A binder for this site on a CdiI immunity protein domain-containing protein from Flavobacteriales had to cover a nonpolar helical patch bordered by glutamates, while also meeting a loop that presented backbone polar groups, a proline and charges of both signs. All structures and changes in binding described here were computed, and none was measured.

Target sequence: MKRYRLLTKEELDAVRPEFVRYLASEGLAADDWKEKLAHHPEEVQECLEEFSQRFWEGATSAIKCIEHTPSEGDLWMFQFEETEALLIRCVRRGDDITWSQGGKKFEQEARGQEIFQLLEQGAKPFDPERFKACHEEMKAATSPGR

Starting minibinder, 66 residues: NKVSKIQFFRIVIIFLLLGGGTREERIATYEGAIEYLKENYPDAFEKQKDEVYELIETYQKSADSN

The binder's first helix lay across the target's helical patch, its second reached target Ala14, and its third followed the target loop from Lys124 to Pro128. Each trial was made from and compared with the template, meaning the best design so far.

Trial 1 made Ile14→Ala + Phe15→Val in the binder's first helix, where the isoleucine had touched target Glu11, Phe55 and Trp56, and the phenylalanine target Ala14. The pair was predicted to be harmless but no better, and the template stayed. The new alanine no longer reached Trp56, the valine retained its predecessor's contact, and binder Tyr36 lost a backbone hydrogen bond. New third-helix contacts with target Pro125 and Asp127 may have compensated.

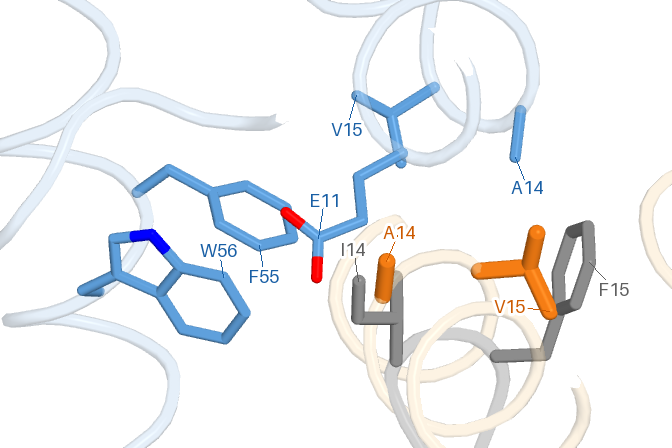
Ile14→Ala + Phe15→Val, with old side chains in gray, new ones in orange, and target Glu11, Ala14, Phe55 and Trp56 in blue. Only one of the repeated predictions is pictured each time, with dashes for its possible hydrogen bonds; some don't hold up in repeat predictions, and the text doesn't count them.

Trial 2 combined Tyr41→Arg + Tyr59→Gly. Binder Tyr41, in a loop, had grazed target Glu10, while Tyr59 in the third helix had rested on target Pro125. The modelled interaction got weaker, and the variant could not be placed reliably. Losing the ring against the proline was a plausible cause, though neither mutation was tested alone.

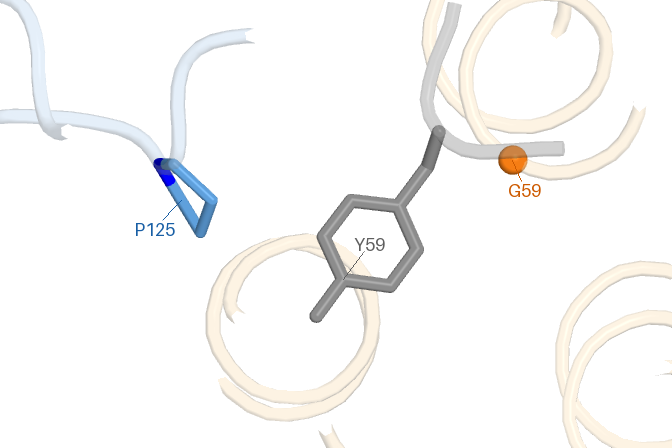
Tyr59→Gly near target Pro125, with the variant superimposed on the template's pose.

Trial 3 introduced Ile11→Tyr + Leu18→Val in the first helix. The isoleucine had contacted target Glu10, and the leucine target Val15, Glu18 and Phe55. These mutations were predicted to destabilize the complex. No dependable binding arrangement emerged, so crowding by tyrosine and the shorter reach of valine both remained possible explanations.

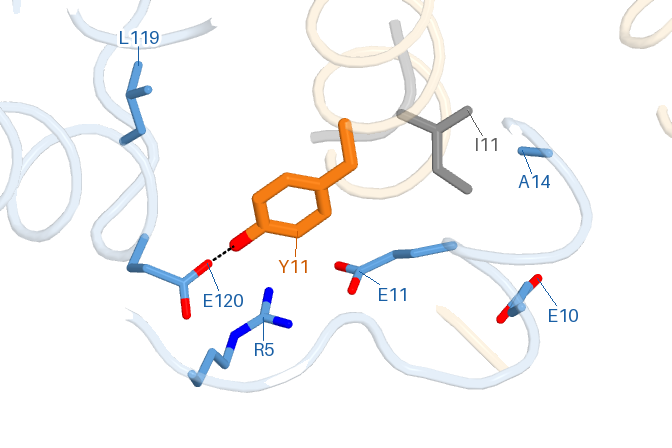
Ile11→Tyr beside target Glu10, Glu11 and Ala14.

In trial 4, Gly20→Lys changed a binder loop residue that had made no persistent contact with the target. The modelled interaction got stronger, and the variant became the template. Lysine found no lasting partner either, so contacts did not explain the gain. Its positive charge may have suited the acidic surface from a distance, or replacing glycine may have stiffened the loop.

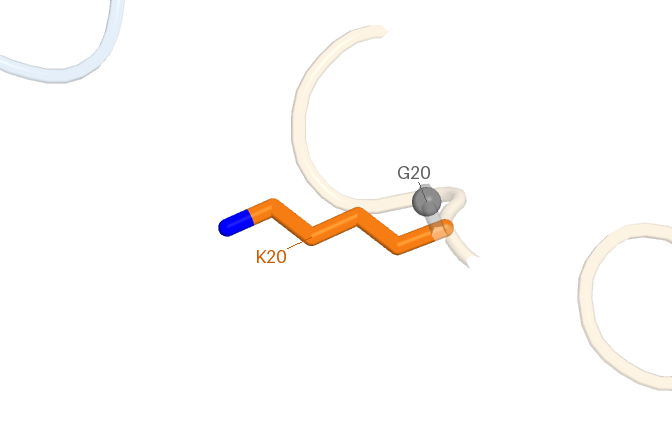
Gly20→Lys, with no target residue near enough to draw.

Trial 5 placed Ser62→Asn in the third helix, where the serine had only brushed target Asp127 and Pro128. Predicted binding was essentially unchanged, and the mutation was not kept. Asparagine settled against Pro128 and binder Lys61 gained a salt bridge to target Asp127, but binder Ile13 lost contact with target Leu119. A polar amide probably gained little from covering a proline ring.

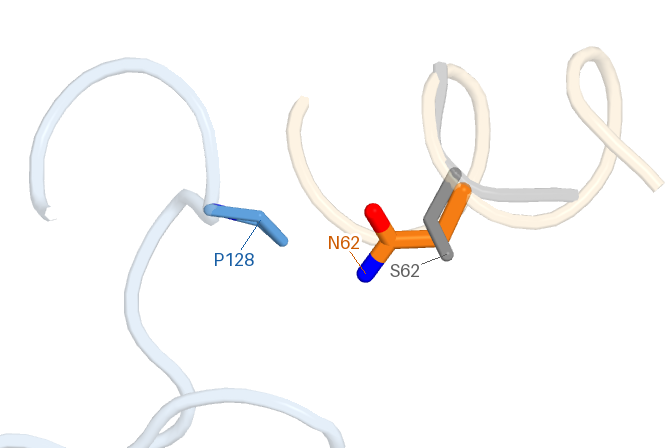
Ser62→Asn at target Pro128, with the old binder superimposed on the new pose.

Trial 6 was Arg10→Trp in the first helix. Although close to the like charge of target Arg5, the arginine had lain against target Glu120, forming a salt bridge to its side chain and a hydrogen bond to its backbone. The modelled interface deteriorated severely. The binder no longer had a well-defined placement, probably because a rigid, neutral indole could not reproduce the arginine's charge pairing and reach.

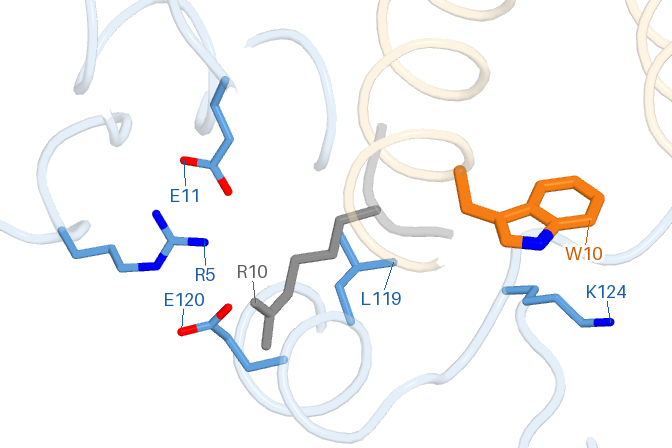
Arg10→Trp among target Arg5, Glu11 and Glu120.

Trial 7 tested Ser62→Ile, again replacing the binder serine at the fringe of target Asp127 and Pro128. This was predicted to improve binding and was carried forward. Isoleucine sat against Pro128, as asparagine had. The difference between them suggested that the nonpolar proline ring rewarded a hydrocarbon partner, although isoleucine's greater compatibility with a helix could also have contributed.

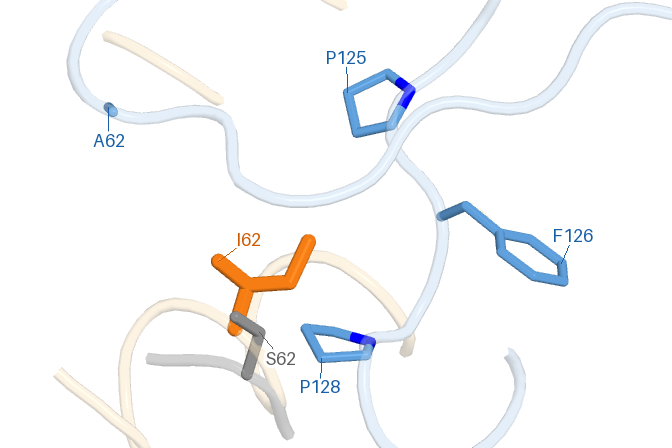
Ser62→Ile near target Pro125, Phe126 and Pro128, with the old binder superimposed on the new pose.

In trial 8, Glu51→Asp altered a third-helix residue that had formed a salt bridge with target Lys124. The mutation was predicted to be harmful. Aspartate carried the same charge but hardly reached the lysine, presumably because its side chain was shorter by a methylene group.

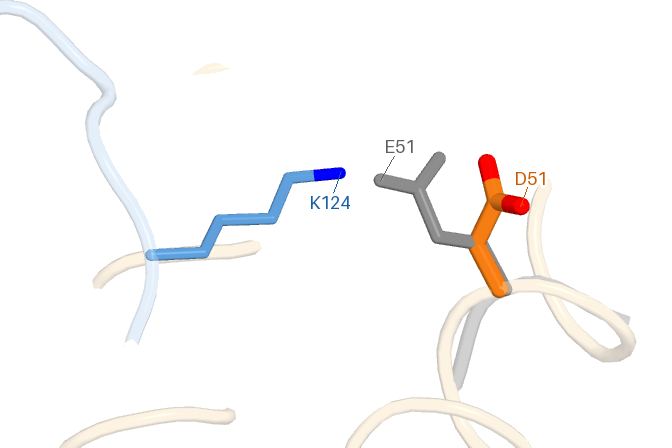
Glu51→Asp opposite target Lys124.

Trial 9 made Leu18→Phe where the binder leucine had touched target Val15 and Glu18. The modelled interaction got weaker. The ring contacted target Glu18 and Phe55 but not Val15, and binder Ile62 came away from target Pro128. Accommodating the larger side chain may have disturbed the fit elsewhere.

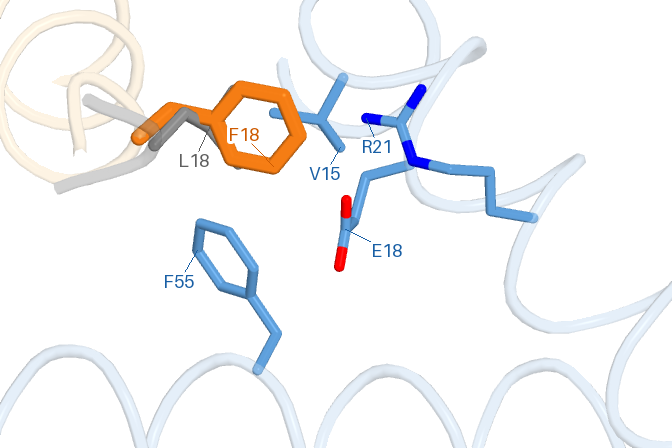
Leu18→Phe with target Val15, Glu18, Arg21 and Phe55.

Trial 10 paired Tyr36→Leu + Lys61→Arg. The second-helix tyrosine had leaned on target Ala14, and the third-helix lysine had formed a salt bridge with target Asp127. Together the mutations were predicted to impair binding. Arginine preserved the bridge, but leucine scarcely met Ala14, the binder shifted, and its Arg10 lost the hydrogen bond to the target Glu120 backbone. Removal of the tyrosine seemed the likelier cause, but was not isolated.

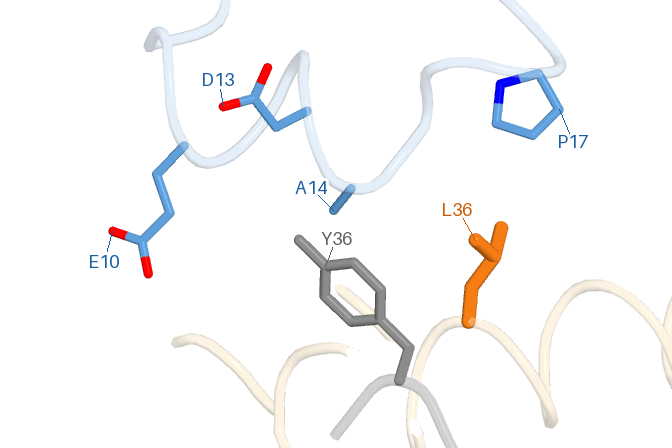
Tyr36→Leu near target Asp13, Ala14 and Pro17.

Trial 11 made Phe9→Gln + Phe15→Leu in the first helix, where the rings had contacted target Lys124 and Ala14, respectively. The modelled interface improved greatly, and both mutations entered the template. Both contacts survived, and glutamine added hydrogen bonds to the backbone of target Gly122 and Ala123. Binder Ile6, Ile14 and Lys61 gained packing against target Gly122, Val15 and Asp127, respectively, while binder Glu51 lost its salt bridge. An amide satisfying the loop's exposed backbone was an attractive explanation, but the leucine's share could not be separated.

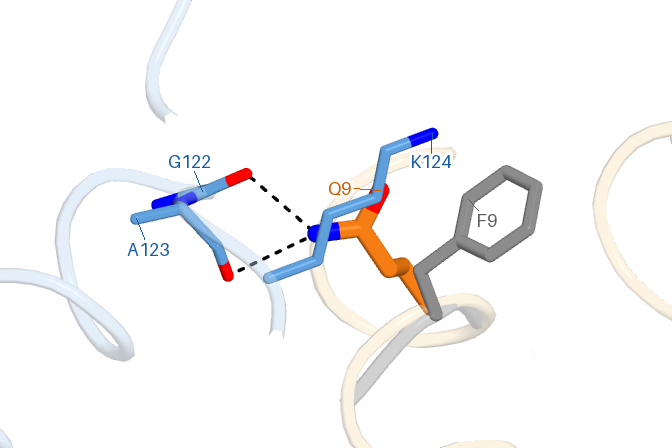
Phe9→Gln alongside target Gly122, Ala123 and Lys124.

In trial 12, Ala63→Gly changed a third-helix residue with no regular target partner. The modelled interaction stayed about as strong, and the template was retained. Glycine also remained out of contact, and any added flexibility probably mattered little so near the end of the chain.

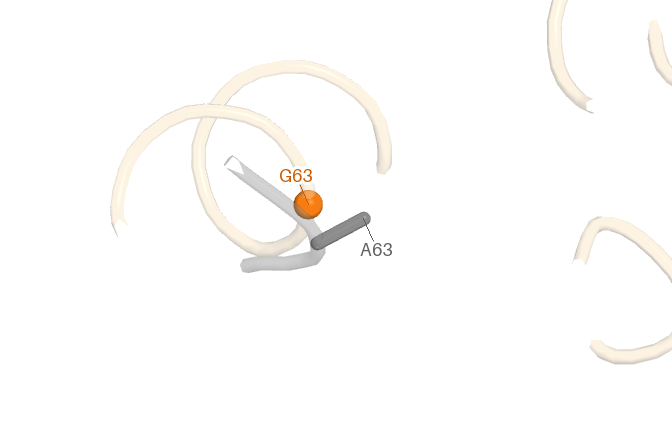
Ala63→Gly, with no target residue within drawing distance.

Trial 13 tested Ile13→Tyr at a first-helix position that had rested against target Lys124 and Pro125. It was predicted to destabilize the complex. Tyrosine reached target Ile63, Leu119 and Pro125, and binder Ile62 picked up target Asp127, but binder Gln9 lost its backbone hydrogen bonds and its contact with target Lys124. The bulky ring apparently gained its packing at the expense of a neighbour's polar interactions.

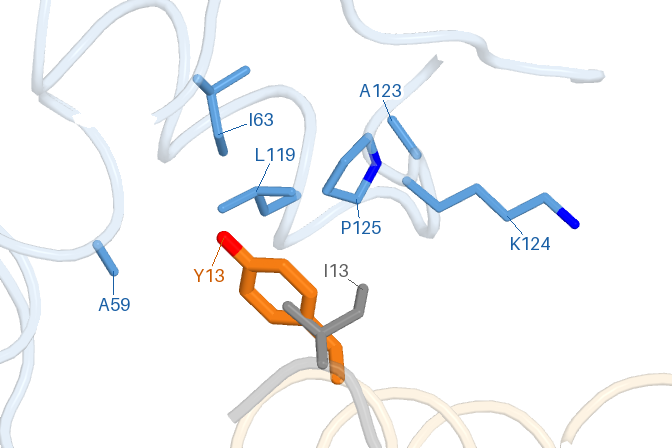
Ile13→Tyr among target Ile63, Leu119, Lys124 and Pro125.

Trial 14 combined Leu17→Ser + Ala44→Lys. The first-helix leucine had touched target Ala59, whereas the third-helix alanine had no consistent contact. The pair was predicted to be helpful and joined the template. Serine still met Ala59, the new lysine stayed unpaired, and binder Lys61 formed a salt bridge with target Asp127. A smaller side chain may have let the binder settle better, or the added charge may have favored the acidic target; the trial could not distinguish these.

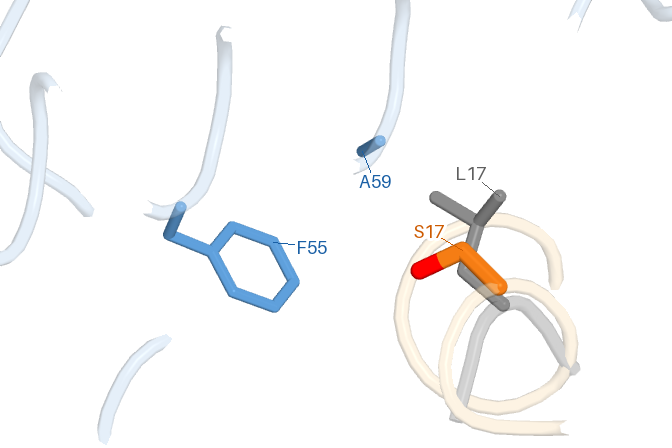
Leu17→Ser next to target Phe55 and Ala59.

Trial 15 made Leu15→Met at the binder position facing target Ala14. The exchange was predicted to be harmless, without an advantage, so leucine stayed. Methionine kept that contact, and binder Tyr36 gained one with target Asp13. The small target alanine seemed equally well served by either nonpolar side chain.

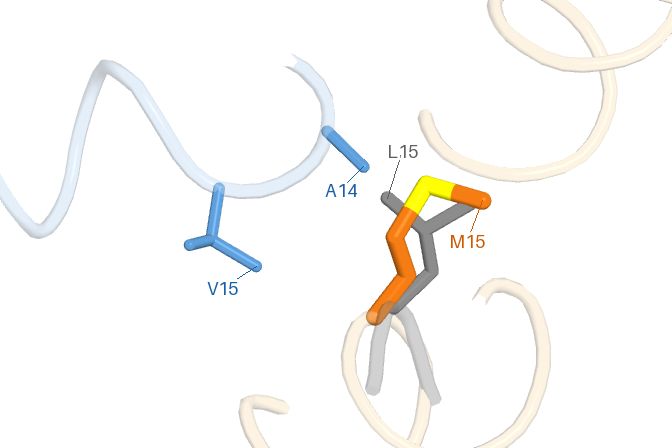
Leu15→Met beside target Ala14 and Val15.

Trial 16 introduced Gln9→Val + Ile11→His. The binder glutamine had hydrogen-bonded to target Gly122 and Ala123 and touched Lys124, while the isoleucine had skimmed target Glu10, Glu11 and Ala14. The modelled interface deteriorated. Histidine lay against both glutamates and binder Glu51 regained its salt bridge, but valine made no sustained contact and binder Tyr36 lost its hydrogen bond to target Ala14. The lost backbone bonds probably outweighed the gains, though either mutation could have contributed.

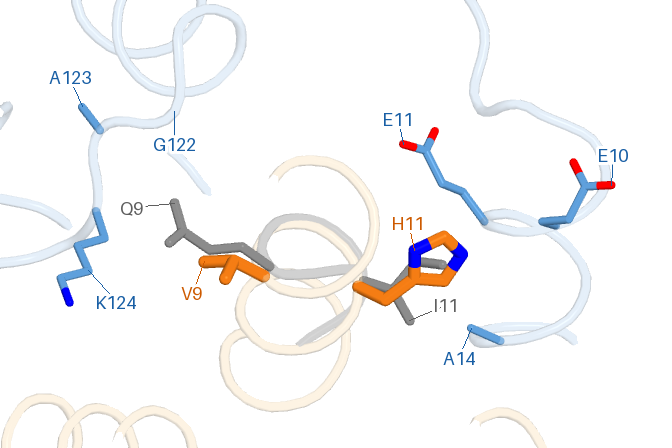
Gln9→Val + Ile11→His with target Glu10, Glu11, Gly122, Ala123 and Lys124.

Trial 17 paired Leu18→Tyr + Tyr59→Arg, replacing binder residues that had contacted target Glu18 and Pro125, respectively. The combination was predicted to impair binding. The new tyrosine touched target Val15, Glu18 and Phe55, but arginine left Pro125 and only grazed target Ala62, and binder Ser17 lost target Ala59. Both an oversized ring and an uncovered proline were plausible causes, in keeping with trials 9 and 2.

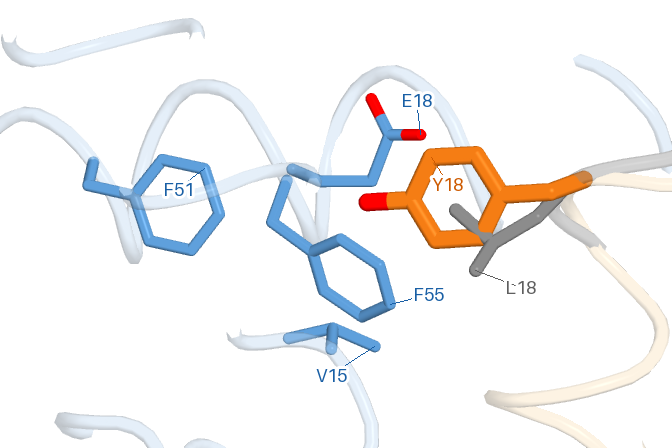
Leu18→Tyr among target Val15, Glu18, Phe51 and Phe55.

The best design was the template from trial 14, carrying Phe9→Gln + Phe15→Leu + Leu17→Ser + Gly20→Lys + Ala44→Lys + Ser62→Ile. Its interface was modelled with confidence, and its predicted binding was far better than that of the start.

Final sequence: NKVSKIQFQRIVIILLSLGKGTREERIATYEGAIEYLKENYPDKFEKQKDEVYELIETYQKIADSN

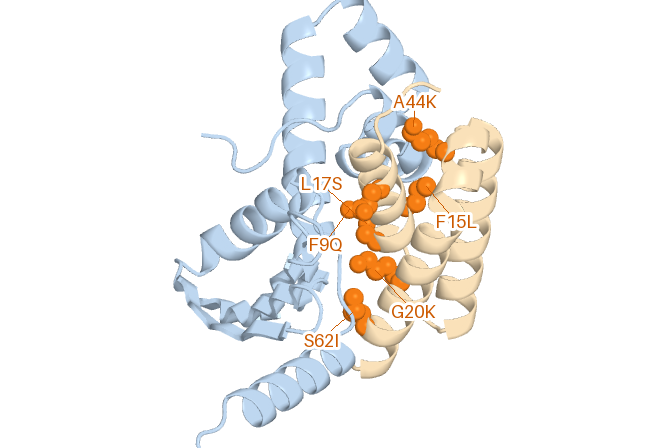
The final complex, with the target in pale blue, the binder in pale orange and side chains that differ from the start as orange spheres.

The predictions favored a binder with polar side chains engaging the target backbone: Arg10 at target Glu120, where it also paired charges, Gln9 at target Gly122 and Ala123, and Tyr36 at target Ala14. The evidence was most direct for the arginine, since the other two were mutated only in pairs. For packing, they favored aliphatic residues at binder positions 13, 18 and 62, facing target Pro125, Glu18 and Pro128, respectively, and probably a tyrosine at binder position 59, also on Pro125. Binder Ile14 covered target Phe55 and Trp56, although alanine was tolerated in one pairing, and position 15 accepted several nonpolar residues. Serine sufficed at binder position 17, and lysines outside the contact surface accompanied predicted gains.

The changes to avoid, by these predictions, were aromatic rings at binder positions 10, 13 and 18, shortening binder Glu51 while it paired with target Lys124, and extra packing that came at the cost of hydrogen bonds to the target loop.